Mutating a minibinder against a Xanthocytophaga CAP domain

Our target is a CAP domain-containing protein from Xanthocytophaga.

Target sequence: MFVANKMCIYSYLISGFVLTSFFMVGCQKEEKDVEDMRSMLTLVNTIRTAGCQCGSDWIPPAQELTWNDTLSIAADNHATDMSKREYFDHISPEGTSPIQRAQQVGYSGLYIGENIARGYSSMQRVIDDWKASESHCKTMMDTLYTEMGAGRSETYWVQEFGSR

Starting binder: MRRIVFTENVGKYIVKIEEITVDDKNGEPDTSYRVYILAKDGRLVWIFFFKGTLEEVKEYTYKVVDRLLSQ

A model of the two together, with the target as the first chain:
């Protein structure tokens, strides 16, 4: 006999229904996933407002980015695709680039940066390693971007940066 | 299909522009660009993606390089 997941924020119900598991798991899962990805914006903006040593180049403080839901959809789609089909590349097996994928979901900008990472279970660790990598650091610091989105699937992480 | 369509030395950097073409849902070619900015020793300094004409992507690339050289 299975009982409700103890991680549910609702009081536990006496199980006579399989339904108790759907309520508890569903609510908790959705809320957690949304909060995790918006935390990425906060971490990136902390780096941008402080300035960053990207390899041998000091990059001075840059304007904060805003969150873009369309870029986040594109980032999540790519993270999911890389995870499900087990590849790690900016270019999909079909040959699509980050800007083509963003436009396919409705993004109107023409200039995109993308950071990808694989093998991380911690947002802070992936941010620290992107910060320590010259090209990823410069992508996060690029002053031509005004907005970003982010996505995760399993240990795969994607940031999409753009401007309109 | 992917191919390098432009390479230029700009100061201490090497710029390479790769054309990326894939068919859209209607079977029509859809072209975008991947831009590499490399150090002379081949180290990747910067990478970004652009949709537009080759001349437009060159213009944006020079903006990025100009910022790097002003450091």
């Amino acid at each position: 006999m299975f009982v409700a997941n103890k991680m549910c924020i609702y009081s536990y119900l006496i199980s006579g229904f399989v339904l108790t598991s759907f309520f508890m798991v569903g609510c908790q899962k959705e809320e957690k996933d949304v909060e995790d990805m918006r935390s990425m914006l906060t971490l990136v903006n902390t780096i941008r407002t402080a300035g960053c040593q990207c390899g041998s180049d000091w990059i001075p403080p840059a304007q904060e980015l805003t969150w873009n839901d369309t870029l986040s959809i594109a980032a999540d789609n790519h993270a999911t695709d890389m995870s499900k089909r087990e590849y790690f590349d900016h270019i999909s097996p079909e040959g699509t680039s980050p800007i083509q994928r963003a436009q396919q979901v409705g993004y109107s900008g023409l200039y995109i940066g993308e950071n990808i990472a694989r093998g991380y279970s911690s947002m802070q660790r992936v941010i620290d390693d992107w910060k320590a990598s010259e090209s990823h650091c410069k992508t996060m610091m690029d002053t031509l971007y005004t907005e970003m989105g982010a996505g995760r699937s399993e240990t795969y992480w994607v940031q999409e940066f753009g401007s309109r | 299909m992917r191919r390098i369509v432009f390479t230029e030395n700009v100061g201490k950097y090497i710029v390479k522009i790769e054309e990326i073409t894939v068919d859209d849902k209607n079977g029509e070619p859809d072209t975008s660009y991947r831009v590499y900015i490399l150090a002379k020793d081949g180290r990747l300094v910067w990478i970004f993606f652009f949709k537009g004409t080759l001349e437009e992507v060159k213009e944006y690339t020079y903006k990025v390089v100009d910022r790097l050289l002003s450091q």

Every structure and binding outcome here comes from computation, and none from measurement.

1. We begin with Val57Ala + Leu68Asp, both in the binder's helix. Val57 has no lasting contact with the target, while Leu68 rests against the target's Lys138. It would seem that the pair leaves predicted affinity higher, so we carry both forward. Ala57 stays out of contact, Asp68 lies near the target's like-charged Asp57, and the binder's Tyr60 now meets target Tyr111. That new packing may help, but we cannot credit either mutation alone.

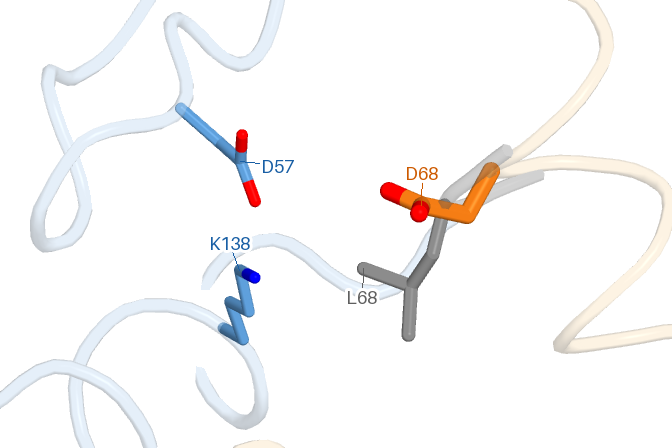
Leu68Asp beside target Asp57 and Lys138, with the old side chain gray, the new one orange and target residues blue. Dashes in these pictures mark polar contacts in a single prediction; the description keeps to bonds found in a majority of the models.

2. Next is Phe49Val, in the binder's fourth strand. Phe49 nestles against target His90, Pro98 and Ile99, and its backbone hydrogen-bonds to that of Ile112. The variant's predicted binding falls far short of the best design so far. No reliable bound arrangement emerges, probably because valine is too short to fill the ring's space.

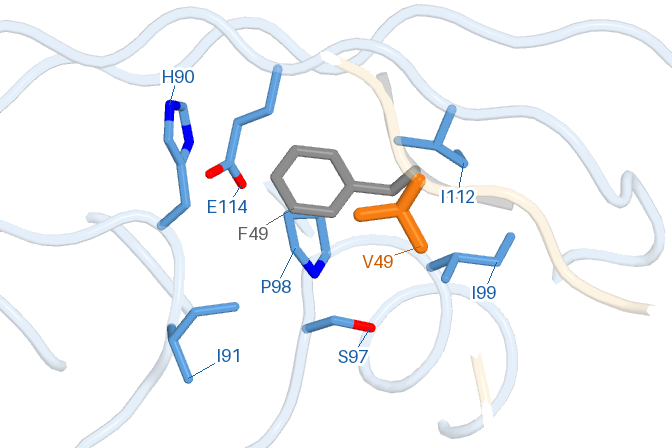
Phe49Val, overlaid on the earlier pose, with target His90, Pro98, Ile99 and Ile112.

3. On the same strand, consider Trp46Asn + Ile47Asp. Trp46 lies against target Lys138 and Asp142, and Ile47 grazes His90 and Thr139. Carrying these mutations, the binder improves in predicted binding, and we keep both. Asn46 lightly touches the target's Ser135, Lys138, Thr139 and Asp142, while Asp47 brushes Thr139 and Tyr145. The binder's Arg34 loses its packing against target Ile91, and Asp68 is no longer near target Asp57. Small polar side chains may suit this polar patch better than greasy ones.

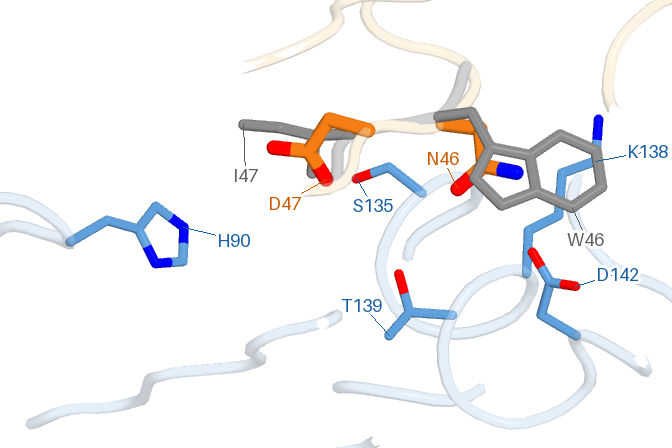
Trp46Asn + Ile47Asp with target His90, Ser135, Lys138, Thr139 and Asp142.

4. Now take Val45Tyr + Arg67Glu. Val45 sits against target Glu134 and Lys138. Arg67, in the helix, forms a salt bridge with target Asp142 and a hydrogen bond with Thr143. If tested, this variant is expected to come out far behind the best design so far. The binder settles in a different position, with Tyr45 skimming target Ile91 and Glu67 out of contact. The ring may be too bulky, the glutamate may be repelled by Asp142, or both.

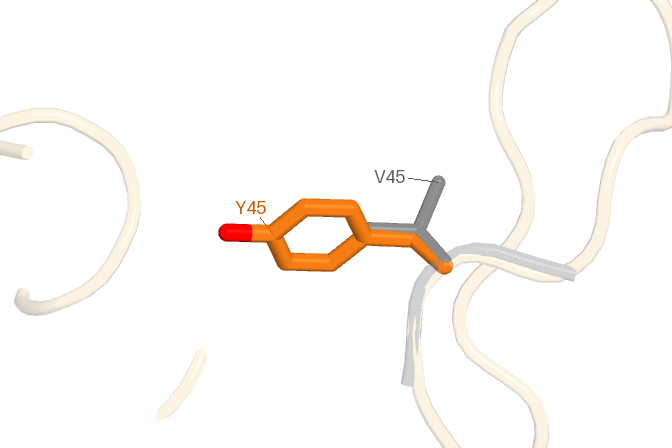
Val45Tyr, with the old binder overlaid on the new pose.

5. Arg67Met changes just that arginine, the partner of target Asp142 and Thr143. Predicted affinity seems to stay where it was, and we keep arginine. Met67 leans on the same residues, the binder's Lys63 reaches target Leu144, and Asp68 gains a salt bridge to target Lys138. Arginine's salt bridge thus looks replaceable, perhaps because these contacts compensate.

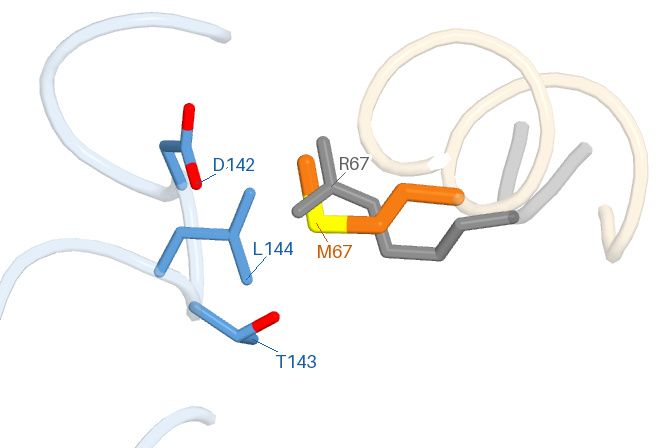
Arg67Met with target Asp142, Thr143 and Leu144.

6. With Val22Leu we move to the second strand, where Val22 covers target Gly95 and Thr96. The variant's modelled binding parallels the best design so far, so valine stays. Leucine covers the same stretch of loop, and its extra carbon apparently adds little.

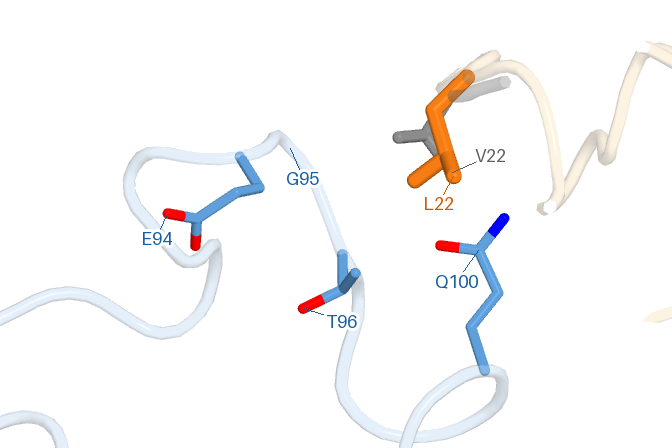
Val22Leu with target Glu94, Gly95, Thr96 and Gln100.

7. Phe48Leu replaces a ring that only brushes target Tyr111, Ile112 and Tyr145. With leucine here, the binder is essentially unchanged in predicted binding, and we leave the mutation behind. Leu48 settles against Tyr111, which suggests that this position has no special need for an aromatic ring.

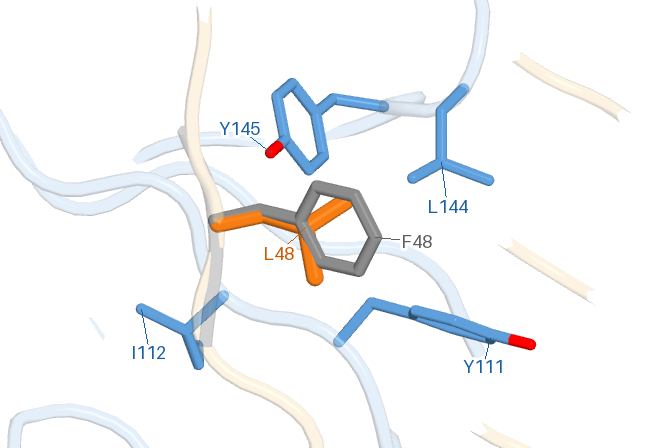
Phe48Leu with target Tyr111, Ile112, Leu144 and Tyr145.

8. Tyr13His + Ile20Asp alters the second strand. Tyr13 grazes target Asp57, and Ile20 rests on target Ser97. In a test, the pair is predicted to land far behind the best design so far. His13 makes no lasting contact, and Asp20 only skims the target's Ile91, Gly95, Thr96, Ser97 and Gln100. The binder's Val22 loses its hold on target Thr96, although Lys51 gains a hydrogen bond to target Gln103. A charge against this uncharged surface may be costly, but His13 could share the blame.

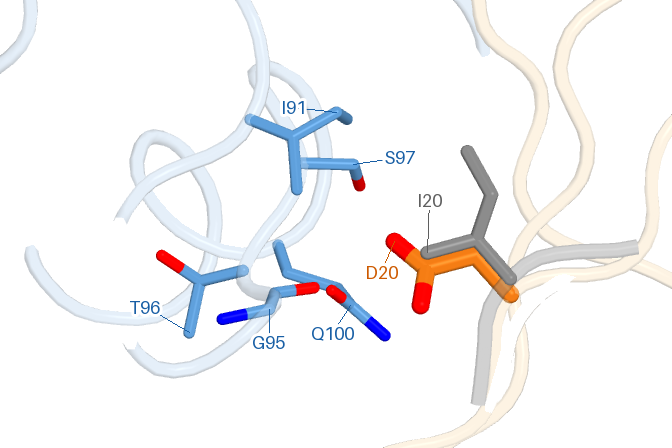
Ile20Asp with target Ile91, Gly95, Thr96, Ser97 and Gln100.

9. Ile20Leu changes only the residue resting on target Ser97. It would seem to leave computed affinity where it was, so isoleucine remains. Leu20 touches target Ile91, Ser97 and Gln100 lightly. Hydrophobic character may count for more here than exact shape.

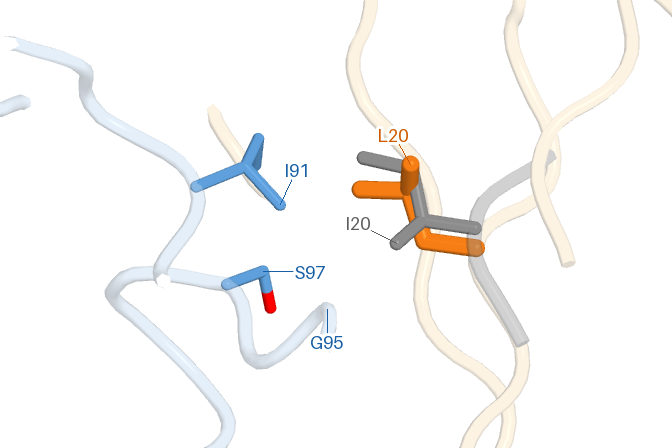
Ile20Leu with target Ile91, Gly95 and Ser97.

10. Gln71Asn shortens the binder's last residue, which has glancing contact with target Trp58 and Ile59. The variant's predicted binding matches the best design so far, and we pass it over. Asn71 falls out of contact, so those touches probably contribute little.

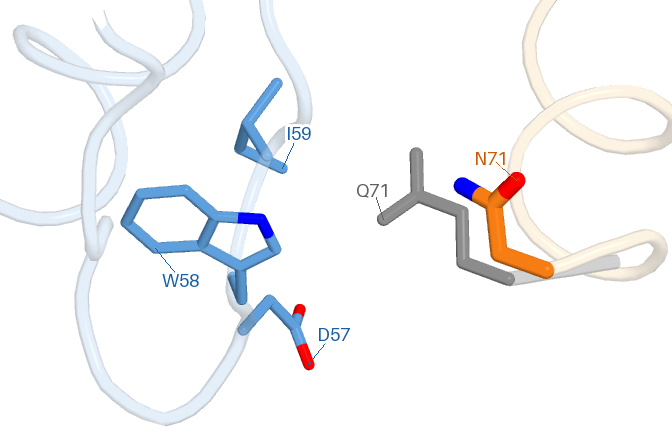
Gln71Asn with target Asp57, Trp58 and Ile59.

11. Back in the helix we have Tyr60Leu. Tyr60 presses against target Tyr111 and Leu144. Carrying leucine, the binder is improved in predicted binding, and this becomes the best design so far. Leu60 keeps the contact with Tyr111, while the binder's Val64 now meets Leu144. The smaller side chain plausibly lets the helix fit this hydrophobic patch more comfortably.

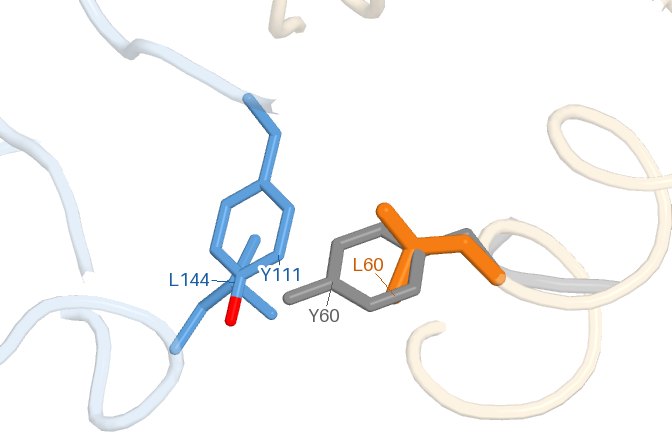
Tyr60Leu with target Tyr111 and Leu144.

12. Asp47Glu lengthens an acid that lightly touches target Thr139 and Tyr145. If tested, it should come out level with the best design so far, by our prediction, so aspartate stays. Glu47 also reaches target His90, but all its contacts are faint, which may be why length matters little.

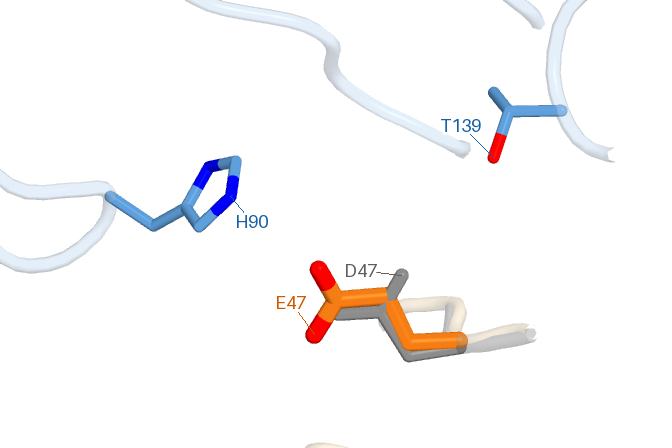
Asp47Glu with target His90 and Thr139.

13. Gly11Glu adds a side chain in a binder loop, where glycine has no regular contact with the target. Predicted affinity appears unmoved, and we keep glycine. The glutamate finds no partner either, presumably because it lies too far from the target.

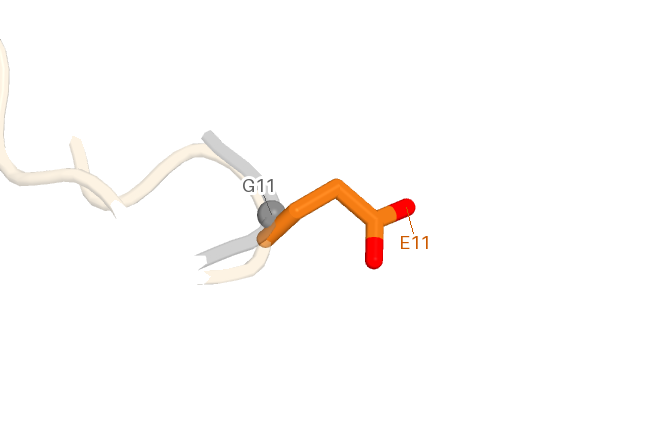
Gly11Glu in its binder loop.

14. Consider Thr31Gln + Asp47Gln. Thr31, in the third strand, brushes target Gln100, and Asp47 brushes Thr139 and Tyr145. The variant's computed binding parallels the best design so far, and neither mutation is kept. Gln31 still only grazes Gln100, while Gln47 hydrogen-bonds to target His90. Position 47 seems not to need a negative charge, and the new bond brings no evident net gain.

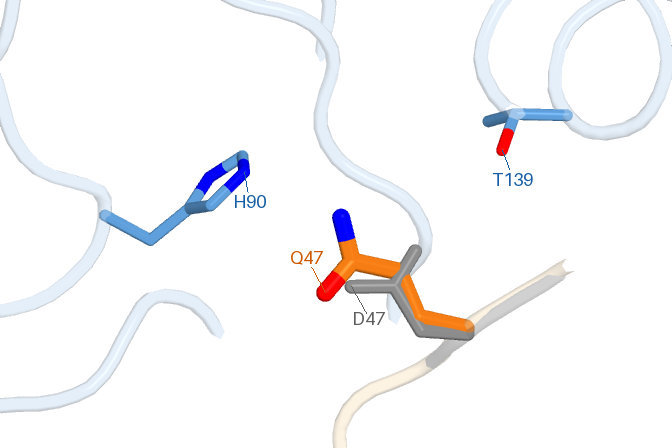
Asp47Gln with target His90 and Thr139.

15. Next comes Arg34Ala + Asn46Asp. Arg34 just reaches target His90, and Asn46, in the current design, hydrogen-bonds to target Asp142. Carrying this pair, the binder is severely impaired in predicted binding. Ala34 loses contact, and Asp46 puts a negative charge beside Asp142, though the binder's Ile20 gains packing against target Ile91. Repulsion between the acids is a likely cause, but losing the arginine may also matter.

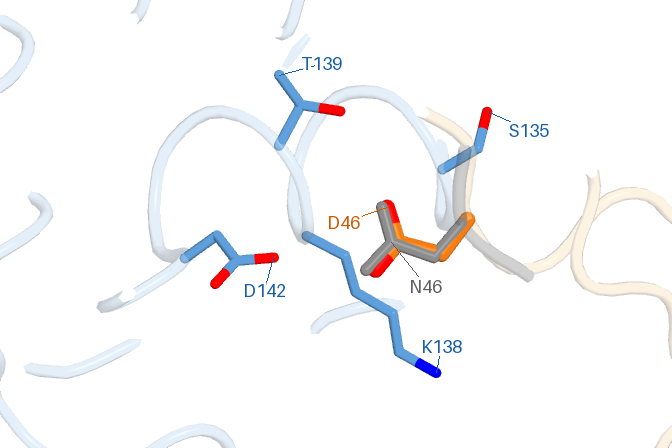
Asn46Asp with target Ser135, Lys138, Thr139 and Asp142.

16. In Val45Ser + Leu60Ile, we replace the valine lying against target Glu134 and Lys138 and the leucine against Tyr111. The pair is expected to test level with the best design so far, and we take neither. Ser45 hydrogen-bonds to Glu134 and Lys138, and Ile60 contacts both Tyr111 and Leu144. The binder's Lys12 forms a salt bridge with target Asp57, and Tyr13 hydrogen-bonds to target Asp57 and Lys138, but Asn46 loses its bond to Asp142. Gains and losses may cancel.

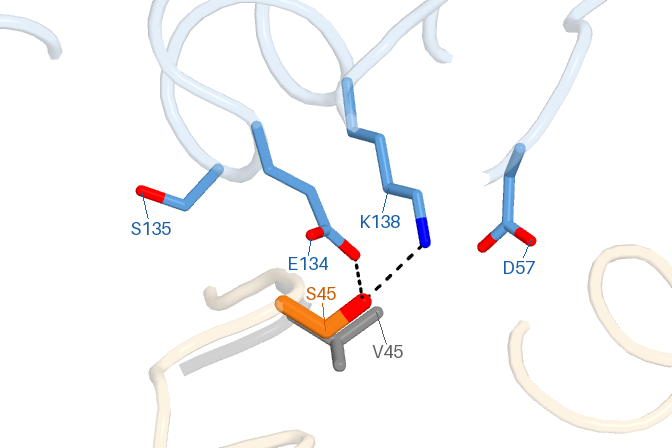
Val45Ser with target Asp57, Glu134, Ser135 and Lys138.

17. We return to Phe49Val, now in the design containing Asn46, Asp47 and Leu60. Here the ring lies against target His90, Ser97, Pro98 and Ile99, with the backbone bonded to Ile112. It would seem that valine leaves predicted affinity far lower, and we keep phenylalanine. Again there is no trustworthy bound structure, suggesting that the gains elsewhere cannot replace this anchor.

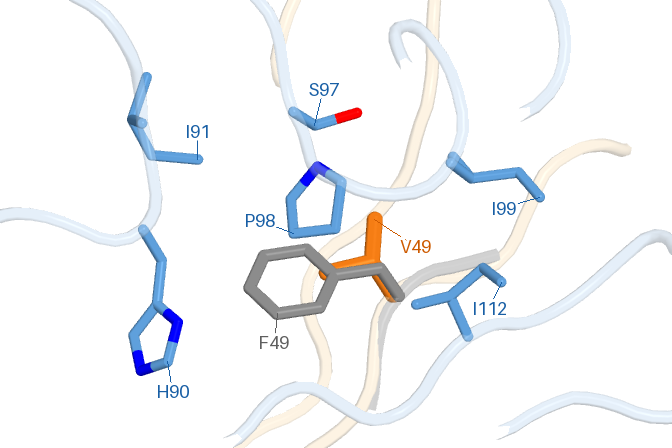
Phe49Val with target His90, Ser97, Pro98, Ile99 and Ile112.

18. Now take Ile20Met + Asp30Asn. Ile20 at this stage skims target Ile91, Gly95, Ser97 and Gln100. Asp30 lies against Gln100 and bonds to it through the backbone. The variant's predicted binding is on a par with the best design so far, which we retain. Met20 sits more firmly against Ile91 and Ser97, and Asn30 preserves the aspartate's contacts, as we might expect when the bond comes from the backbone.

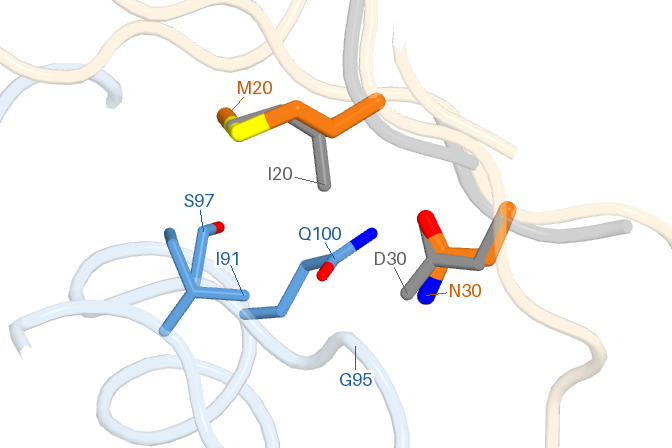
Ile20Met + Asp30Asn with target Ile91, Gly95, Ser97 and Gln100.

19. Val45Ala + Lys51Leu changes the valine against target Glu134 and Lys138, and a loop lysine that rests on target Gln103 and shares a backbone hydrogen bond with Leu110. Carrying both, the binder is about unchanged in modelled binding, and we keep neither. Ala45 only brushes target Glu134, Ser135 and Lys138, while Leu51 maintains the lysine's contacts. Position 45 evidently tolerates small residues, and position 51 seems not to need its charge.

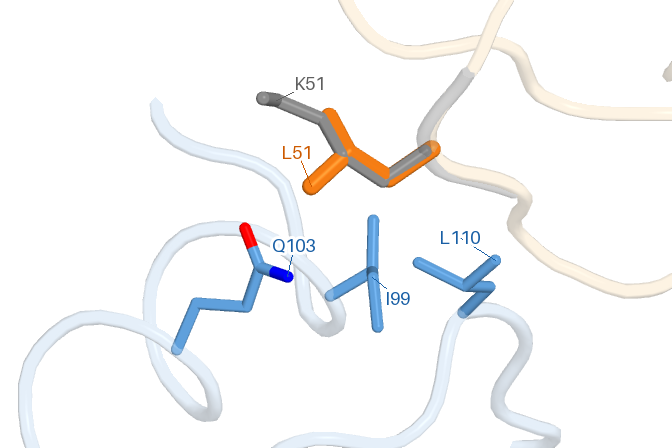
Lys51Leu with target Ile99, Gln103 and Leu110.

The best design overall is therefore variant 11, carrying Trp46Asn + Ile47Asp + Val57Ala + Tyr60Leu + Leu68Asp. Its modelled interface is confident, and its predicted binding is far better than that of the starting design.

Final binder: MRRIVFTENVGKYIVKIEEITVDDKNGEPDTSYRVYILAKDGRLVNDFFFKGTLEEAKELTYKVVDRDLSQ

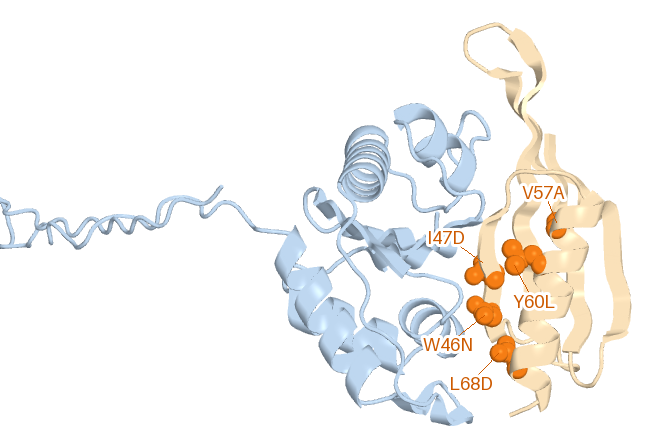
The final complex, with the target pale blue, the binder pale orange and the side chains that differ from the start as orange spheres.

So what does this target want? The predictions favor, above all, a large ring at binder position 49: phenylalanine against target His90, Ser97, Pro98 and Ile99, with valine a poor substitute. Backbone hydrogen bonds from binder positions 49, 51 and 30 to target Ile112, Leu110 and Gln100 surround this anchor, as does a bond from binder Ser32 to target Ser97. Hydrophobic side chains cover the neighboring surfaces, with binder positions 20 and 22 along the target loop from Ile91 to Ser97, and Phe50, Leu60 and Val64 over target Leu110, Tyr111 and Leu144. At position 60, leucine is favored over tyrosine.

Along the target's charged stretch from Glu134 to Asp142, the predictions favor a small residue at binder position 45, a neutral polar one such as asparagine at 46, a polar one at 47, and arginine or methionine at 67. The binder's Arg43 adds a salt bridge to target Glu134. They caution against acids at binder positions 46 and 67, which face target Asp142, as well as aspartate at 20 and tyrosine at 45, although each of those was tried only alongside another mutation.